Researcher: A glycine in a short loop between helices marks this site on the target, bacterial small ribosomal subunit protein bS20. The binder is a nanobody, numbered sequentially along its chain.

Target: MPNIKSAKKRVLVSKRRNAENTAKKSRVKTAVKKYNAAIAAGDVALAEQLLPATVSVIDRATSDGVFHPNTAARKKATLCRALDKLKKNA

Starting binder: EVQLVESGGGLVQAGGSLRLSCAASGRTDSIAYIGWFRQAPGKERTFVARIVSRSGSTYYADSVKGRFTISRDNAKNTVYLQMNSLKPEDTAIYYCAAALPGPDFPIIAYWGQGTQVTVSS

Co-folded model of the target and the binder:
């Protein structure tokens, strides 16, 4: 069994990792929100400009373990489908 | 609450040019984009071009890219479609449309009455 000092260290490391993951999720949410606003405005050029950066933020969070790869794939597919729909329905 | 009036249609020979106008009036401050659509005889209405109200960004159907230019005069609340190098397949009724922001996607809420463009060979 770990001693008391080892248990306290593990709790502190877990709290820091949780805060880091929350910040990474927030960065993804912010990027996706900005992209979705471009879609809602009908702005293909802005959506195309934002897409690579938004995908990159999702991919970095996934590499850091914030999302399961299947969850990340679904998020990216949703972004791409929205842009394709805007182009087709335009 | 938004009225759209198209003008500038007519008969033109292939290779010619025509400029359509769409005058917007009413509550225009909430419009996401103004666009042009066209309907050829016996066909469905299809997208031609749009201009985003906030950014001025433009987007074109592949069939008109490089030949048509959409633009806007903010002082007159008027959107233009400059149509160059016209082809017989451009013959259609051209409609102006105004889209409002939807929760996830823009929604076309207003249509003009249409203006006929006929391109003879």
């Amino acid at each position: 069994m770990p001693n008391i000092k080892s248990a306290k260290k593990r709790v502190l490391v877990s709290k820091r990792r949780n805060a880091e993951n929350t910040a990474k999720k927030s960065r993804v949410k912010t990027a996706v929100k900005k992209y979705n606003a471009a879609i809602a405005a009908g702005d293909v050029a802005l959506a195309e400009q934002l897409l690579p950066a938004t995908v990159s933020v999702i991919d970095r969070a996934t590499s850091d373990g914030v999302f399961h790869p299947n969850t990340a794939a679904r998020k990216k597919a949703t972004l791409c489908r929205a842009l394709d729909k805007l182009k087709k329905n335009a | 609450e938004v009225q759209l009036v198209e003008s500038g249609g007519g008969l033109v020979q292939a290779g010619g040019s025509l400029r359509l106008s769409c005058a917007a009036s009413g509550r225009t401050d909430s419009i996401a984009y103004i666009g042009w659509f066209r309907q050829a005889p016996g066909k469905e209405r299809t997208f031609v071009a749009r201009i985003v109200s906030r950014s001025g960004s433009t987007y074109y159907a592949d069939s008109v890219k490089g030949r048509f230019t959409i633009s806007r005069d903010n002082a007159k609340n008027t959107v233009y479609l400059q149509m160059n190098s016209l082809k017989p397949e451009d013959t259609a009724i051209y409609y102006c449309a105004a889209a409002l922001p939807g929760p996830d996607f823009p929604i076309i809420a207003y249509w003009g009455q249409g203006t006929q463009v006929t391109v003879s060979s």

How do they meet?

Modeller: Every structure and effect here is computed, not measured. The binder's Arg50 hydrogen-bonds to the backbone of that glycine, Gly42. Also in CDR2, Ser55 and Ser57 hydrogen-bond to target Asp43, and Tyr59 lies against target Val44 and Lys87. In CDR3, Phe105 and Pro106 bridge two target helices.

Researcher: Assume Ile31→Leu is introduced in CDR1. Is binding predicted to drop?

Modeller: No, it's predicted to rise, and Leu31 is carried forward. Neither side chain makes lasting contact with the target, and binder Tyr33 loosens against target Gly42, so the contacts don't explain the gain.

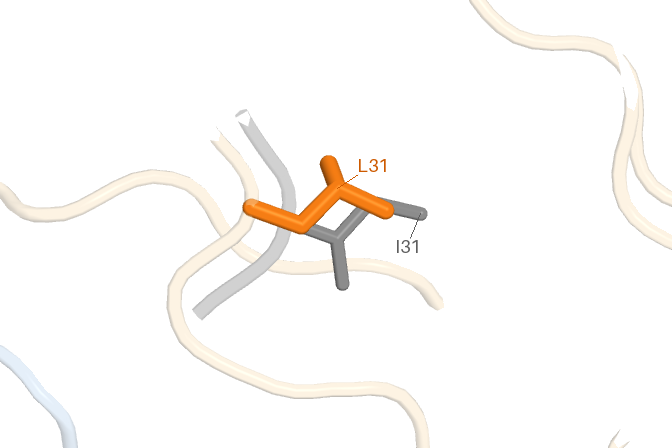
Ile31→Leu, with the old side chain gray and the new one orange; target residues, otherwise blue, are too distant to be drawn. Throughout, dashed lines are the polar contacts of just the one model drawn; only those that persist from model to model count as bonds in the text.

Researcher: Can the Tyr33→Asn variant, also in CDR1, out-bind the running best?

Modeller: No, it's predicted to fall far short. Both residues only graze target Ala41 and Gly42, but contacts shift elsewhere. Binder Phe105 and Pro106 lose target Leu86, and binder Tyr59 loses target Lys87. New contacts, including a salt bridge from binder Asp104 to target Lys85, don't compensate. The aromatic ring may help position the surrounding loops.

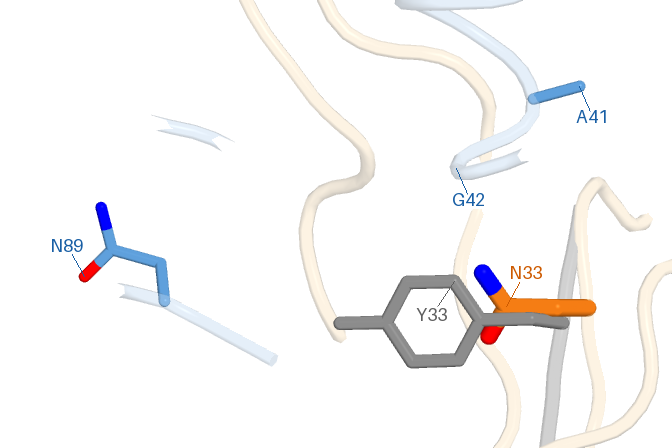
Tyr33→Asn with target Ala41, Gly42 and Asn89.

Researcher: Would one anticipate Arg50→Leu to bind less well than the running best?

Modeller: Yes, far weaker binding is anticipated. Arginine bonds to the target's Gly42 backbone and leans on its Leu86, whereas this variant can't be placed reliably. Leucine is shorter and has no side-chain donor, so the missing hydrogen bond is a likely cause.

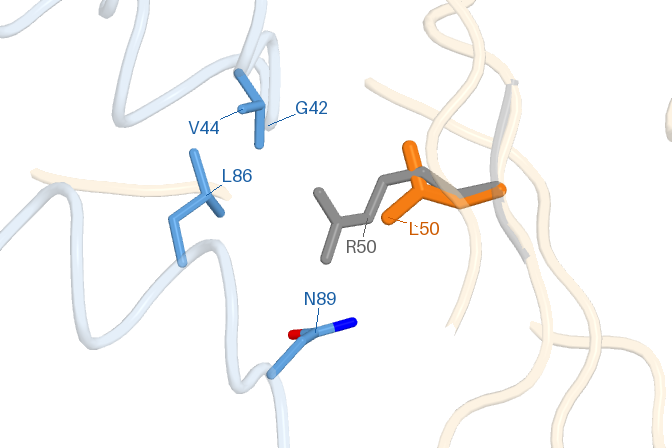
Arg50→Leu laid onto the earlier design's pose, with target Gly42, Val44, Leu86 and Asn89.

Researcher: I'm tempted to drop Asp29→Ser/Asp104→Thr. Would that mean missing a better binder?

Modeller: Yes, it's predicted to bind better, and both substitutions stay. In CDR3, Asp104 only brushes target Ile39, while Thr104 makes a backbone-to-backbone hydrogen bond with target Ala40. Binder Phe105 settles onto target Ile39 and Ala82, and binder Arg50 closes onto target Gly42. Position 29, in CDR1, has no stable contact either way. The contacts point to threonine, though this pair alone can't assign credit.

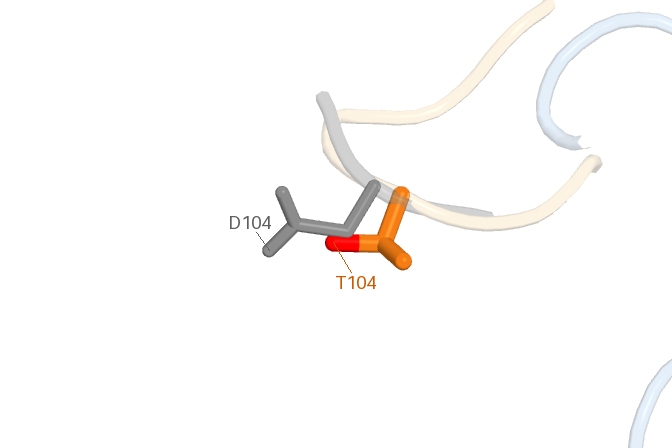
Asp104→Thr, with no target residue near enough to draw.

Researcher: Assume Tyr33→Arg is introduced. Is binding predicted to drop?

Modeller: Yes, it's predicted to drop steeply. Tyrosine's light touch on target Ala41 and Gly42 gives way to an uncertain binding arrangement. A flexible, charged chain is probably a poor stand-in for the ring.

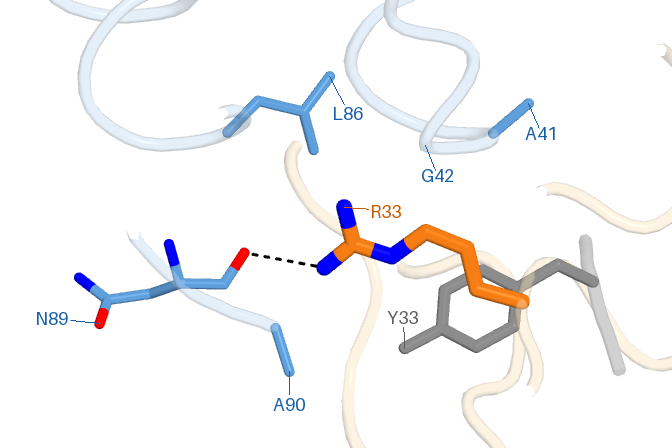
Tyr33→Arg with target Ala41, Gly42, Leu86, Asn89 and Ala90.

Researcher: Can Ala32→Met/Phe105→Asp out-bind the running best?

Modeller: No, modelled binding falls far short, with no dependable placement. In CDR1, Ala32 sits against target Ala41, while binder Phe105 covers target Ile39, Ala82 and Lys85. Methionine could crowd the first spot, and aspartate brings charge to a largely nonpolar patch. Either could be responsible.

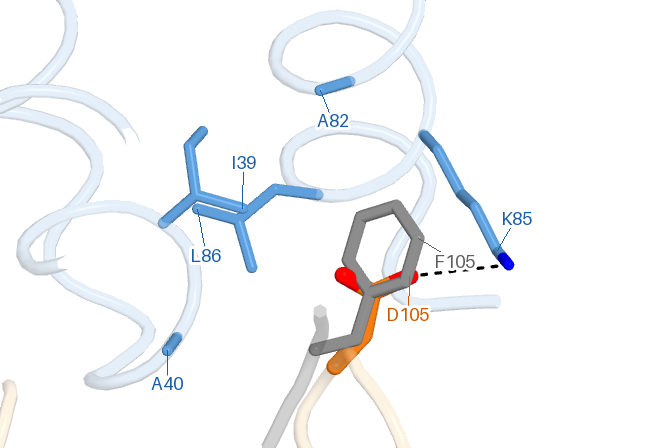
Phe105→Asp with target Ile39, Ala40, Ala82, Lys85 and Leu86.

Researcher: Would one anticipate weaker binding from Ala32→Phe alone?

Modeller: Yes, much weaker binding is expected. Alanine's methyl group fits against target Ala41, but with phenylalanine no convincing complex emerges. I infer that there is little room here.

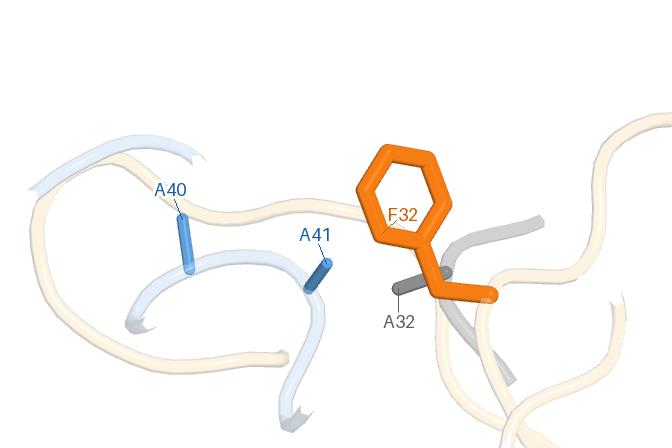
Ala32→Phe with target Ala40 and Ala41.

Researcher: I'm tempted to leave out Thr104→Asp. Would I miss a better binder?

Modeller: No, leave it out; predicted binding declines. The backbone bond to target Ala40 disappears, aspartate merely skims that residue and neighbouring Ile39, and binder Phe105 loses target Ala82. Since binder Ser29 remains, this reversal isolates a benefit from Thr104. The bond uses main-chain atoms, so threonine presumably helps by favoring a suitable loop shape.

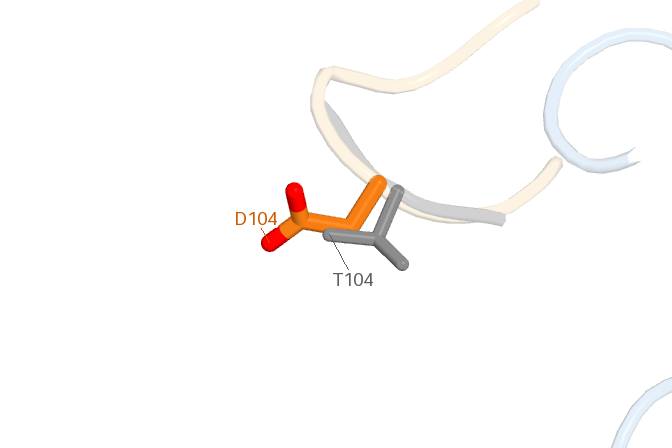
Thr104→Asp, with no target residue near enough to draw.

Researcher: Assume Ser57→Tyr/Pro106→Ile is introduced. Is binding predicted to drop?

Modeller: Yes, a large drop is predicted, and the binder's position becomes uncertain. In the running best, Ser57 hydrogen-bonds to target Asp43, and Pro106 nestles among target Ala40, Gly42 and Leu86. Losing proline's rigid ring may loosen CDR3, though the tyrosine's effect can't be separated out.

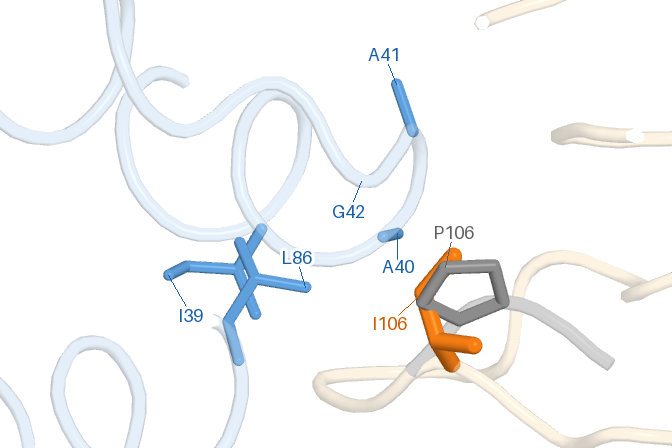
Pro106→Ile with target Ile39, Ala40, Ala41, Gly42 and Leu86.

Researcher: Can Val52→Ile/Leu100→Ile out-bind the running best?

Modeller: Yes, it's predicted to, and it becomes the running best. In CDR2, Val52 rests on target Asp43, and isoleucine, one carbon larger, also reaches target Gly42. In CDR3, position 100 goes from no lasting contact to a faint one with target Ala40. Fuller packing against the target loop is a plausible reason, but neither substitution is isolated.

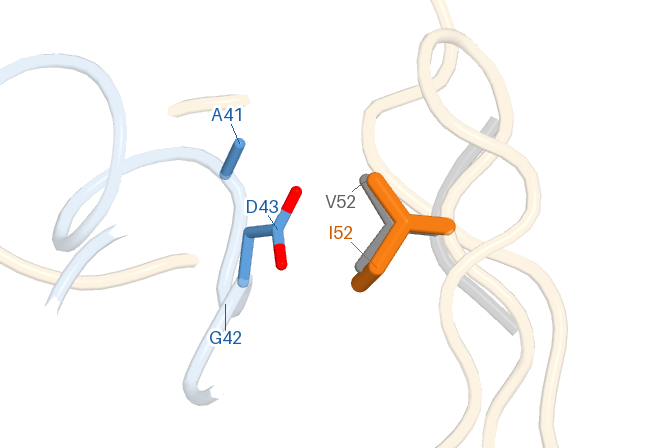
Val52→Ile with target Ala41, Gly42 and Asp43.

Researcher: Would one anticipate Ile52→Thr/Tyr59→Ser to bind less well?

Modeller: Yes, far weaker binding is anticipated. Threonine hardly reaches target Gly42 and Asp43, where isoleucine fits closely. Tyrosine spans target Val44, Lys87 and Ala90, while serine just grazes the valine. Binder Arg50 gains a hydrogen bond to the target's Leu86 backbone but loses its packing against target Gly42. Together, these small polar residues seem to surrender too much contact surface.

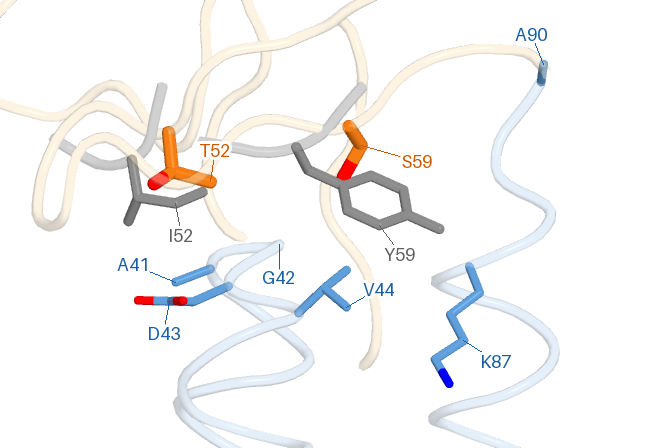
Ile52→Thr/Tyr59→Ser with target Ala41, Gly42, Asp43, Val44, Lys87 and Ala90.

Researcher: I'm tempted to skip Ala32→Phe on the current running best. Would that mean missing a better binder?

Modeller: No, skip it; computed binding again declines sharply. Alanine's contact with target Ala41 is replaced by an unsettled arrangement. The new isoleucines apparently create no room for the ring.

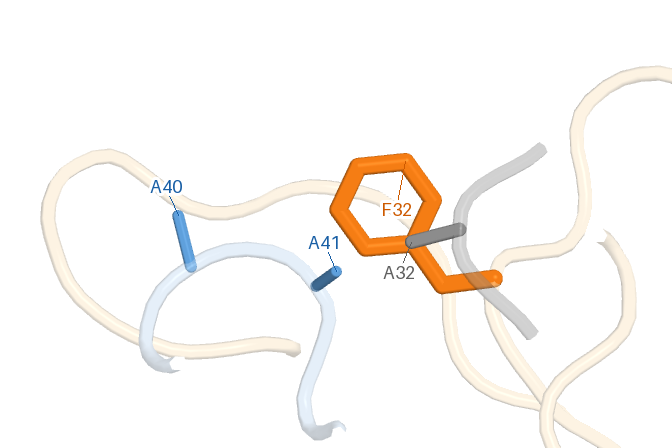
Ala32→Phe with target Ala40 and Ala41.

Researcher: Assume Tyr33→Met/Ser55→Lys is introduced. Is binding predicted to drop?

Modeller: Yes, it's predicted to drop heavily, leaving no trustworthy placement. Lysine might seem a natural partner for target Asp43, but it may be too long to replace serine's hydrogen bond there. Methionine also removes the ring beside target Ala41 and Gly42, which could itself account for the loss.

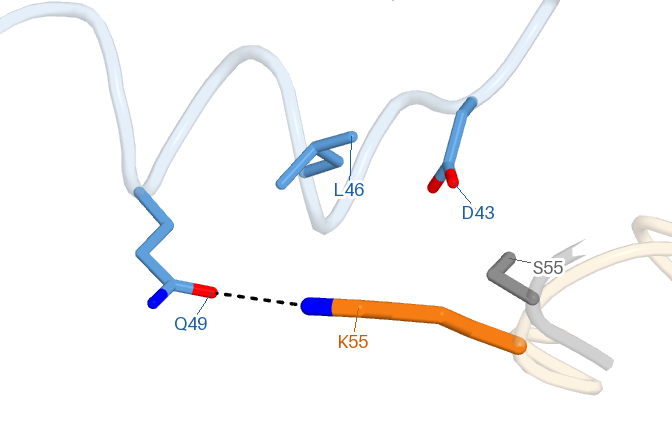
Ser55→Lys with target Asp43, Leu46 and Gln49.

Researcher: Can Tyr33→Phe/Ser57→Phe out-bind the running best?

Modeller: No, the prediction is roughly a tie, so neither substitution is kept. Binder Phe33 still brushes target Ala41, consistent with the ring mattering more than the hydroxyl. Binder Ser57 by now only skims target Asp43 and Ala45, and phenylalanine rests on that alanine. Binder Tyr59 loses target Lys87 but gains hydrogen bonds to target Asp43 and the Val44 backbone, while binder Arg50 loosens against target Gly42. Gains and losses may cancel.

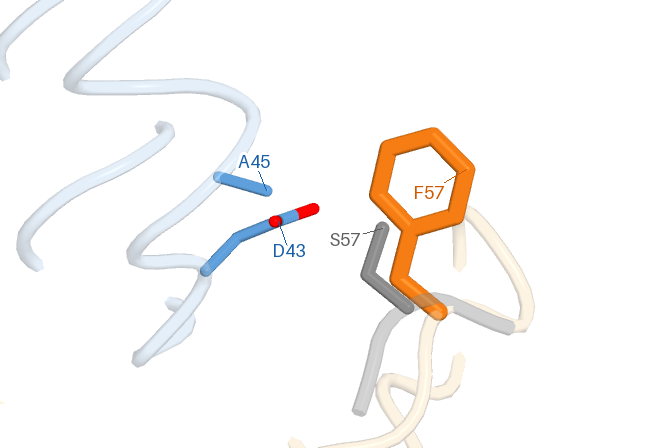
Ser57→Phe with target Asp43 and Ala45.

Researcher: Would one anticipate weaker binding from Ala32→Val/Tyr33→Ile?

Modeller: Yes, much weaker binding is anticipated. The original pair lies by target Ala41 and Gly42, but the variant finds no well-defined position. Branched side chains might crowd this stretch, and the aromatic ring is gone too, so the cause is unresolved.

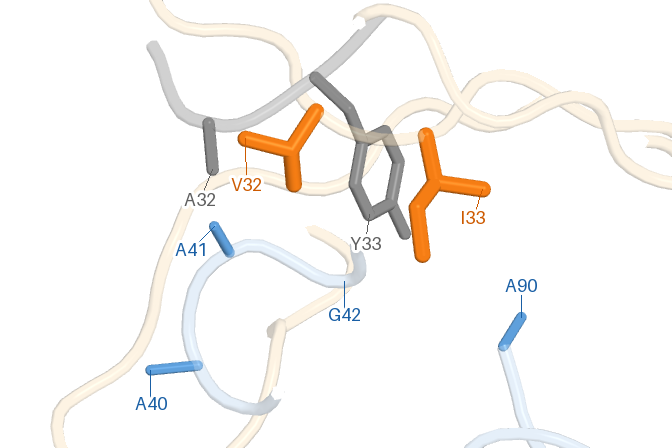
Ala32→Val/Tyr33→Ile with target Ala40, Ala41, Gly42 and Ala90.

Researcher: I'm tempted to drop Tyr59→Arg/Thr104→Phe. Would I miss a better binder?

Modeller: No, predicted binding declines greatly. Arginine keeps only target Ala90 of tyrosine's partners. Phenylalanine meets target Lys85 instead of bonding to the target's Ala40 backbone. Binder Phe105 also loses target Ile39, and framework Phe47 loses target Ala90, suggesting that the pair shifts the wider interface.

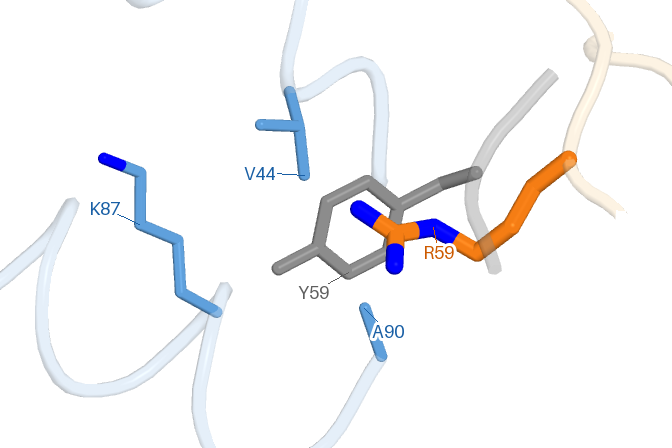
Tyr59→Arg with target Val44, Lys87 and Ala90.

Researcher: Which design comes out best overall?

Modeller: The one carrying Asp29→Ser/Ile31→Leu/Val52→Ile/Leu100→Ile/Asp104→Thr. It's predicted to bind far better than the starting binder, with a confidently modelled interface.

Final binder: EVQLVESGGGLVQAGGSLRLSCAASGRTSSLAYIGWFRQAPGKERTFVARIISRSGSTYYADSVKGRFTISRDNAKNTVYLQMNSLKPEDTAIYYCAAAIPGPTFPIIAYWGQGTQVTVSS

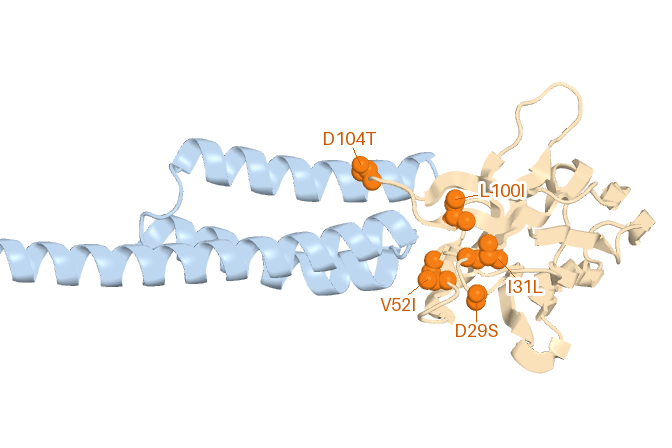
The whole final complex, with the target pale blue, the binder pale orange and side chains that differ from the start as orange spheres.

Researcher: So what does this target want from a binder?

Modeller: The predictions favor a close fit around the target's Gly42 loop. In CDR2, that means arginine at 50 to bond with the glycine's backbone, a nonpolar residue such as isoleucine at 52, a small donor such as serine at 55 for target Asp43, and tyrosine's broad ring at 59. In CDR3, they favor threonine at 104, supporting the backbone bond to target Ala40, followed by aromatic Phe105 and rigid Pro106 across the helices. The preferences at 52, 55, 59, 105 and 106 are less certain because they rest on paired substitutions.

In CDR1, the predictions favor a small residue at 32 and an aromatic one at 33, even though that ring makes little direct contact. They argue against adding bulk opposite target Ala41, replacing the binder's interface rings with small polar or charged side chains, and giving up its hydrogen bonds to the target backbone.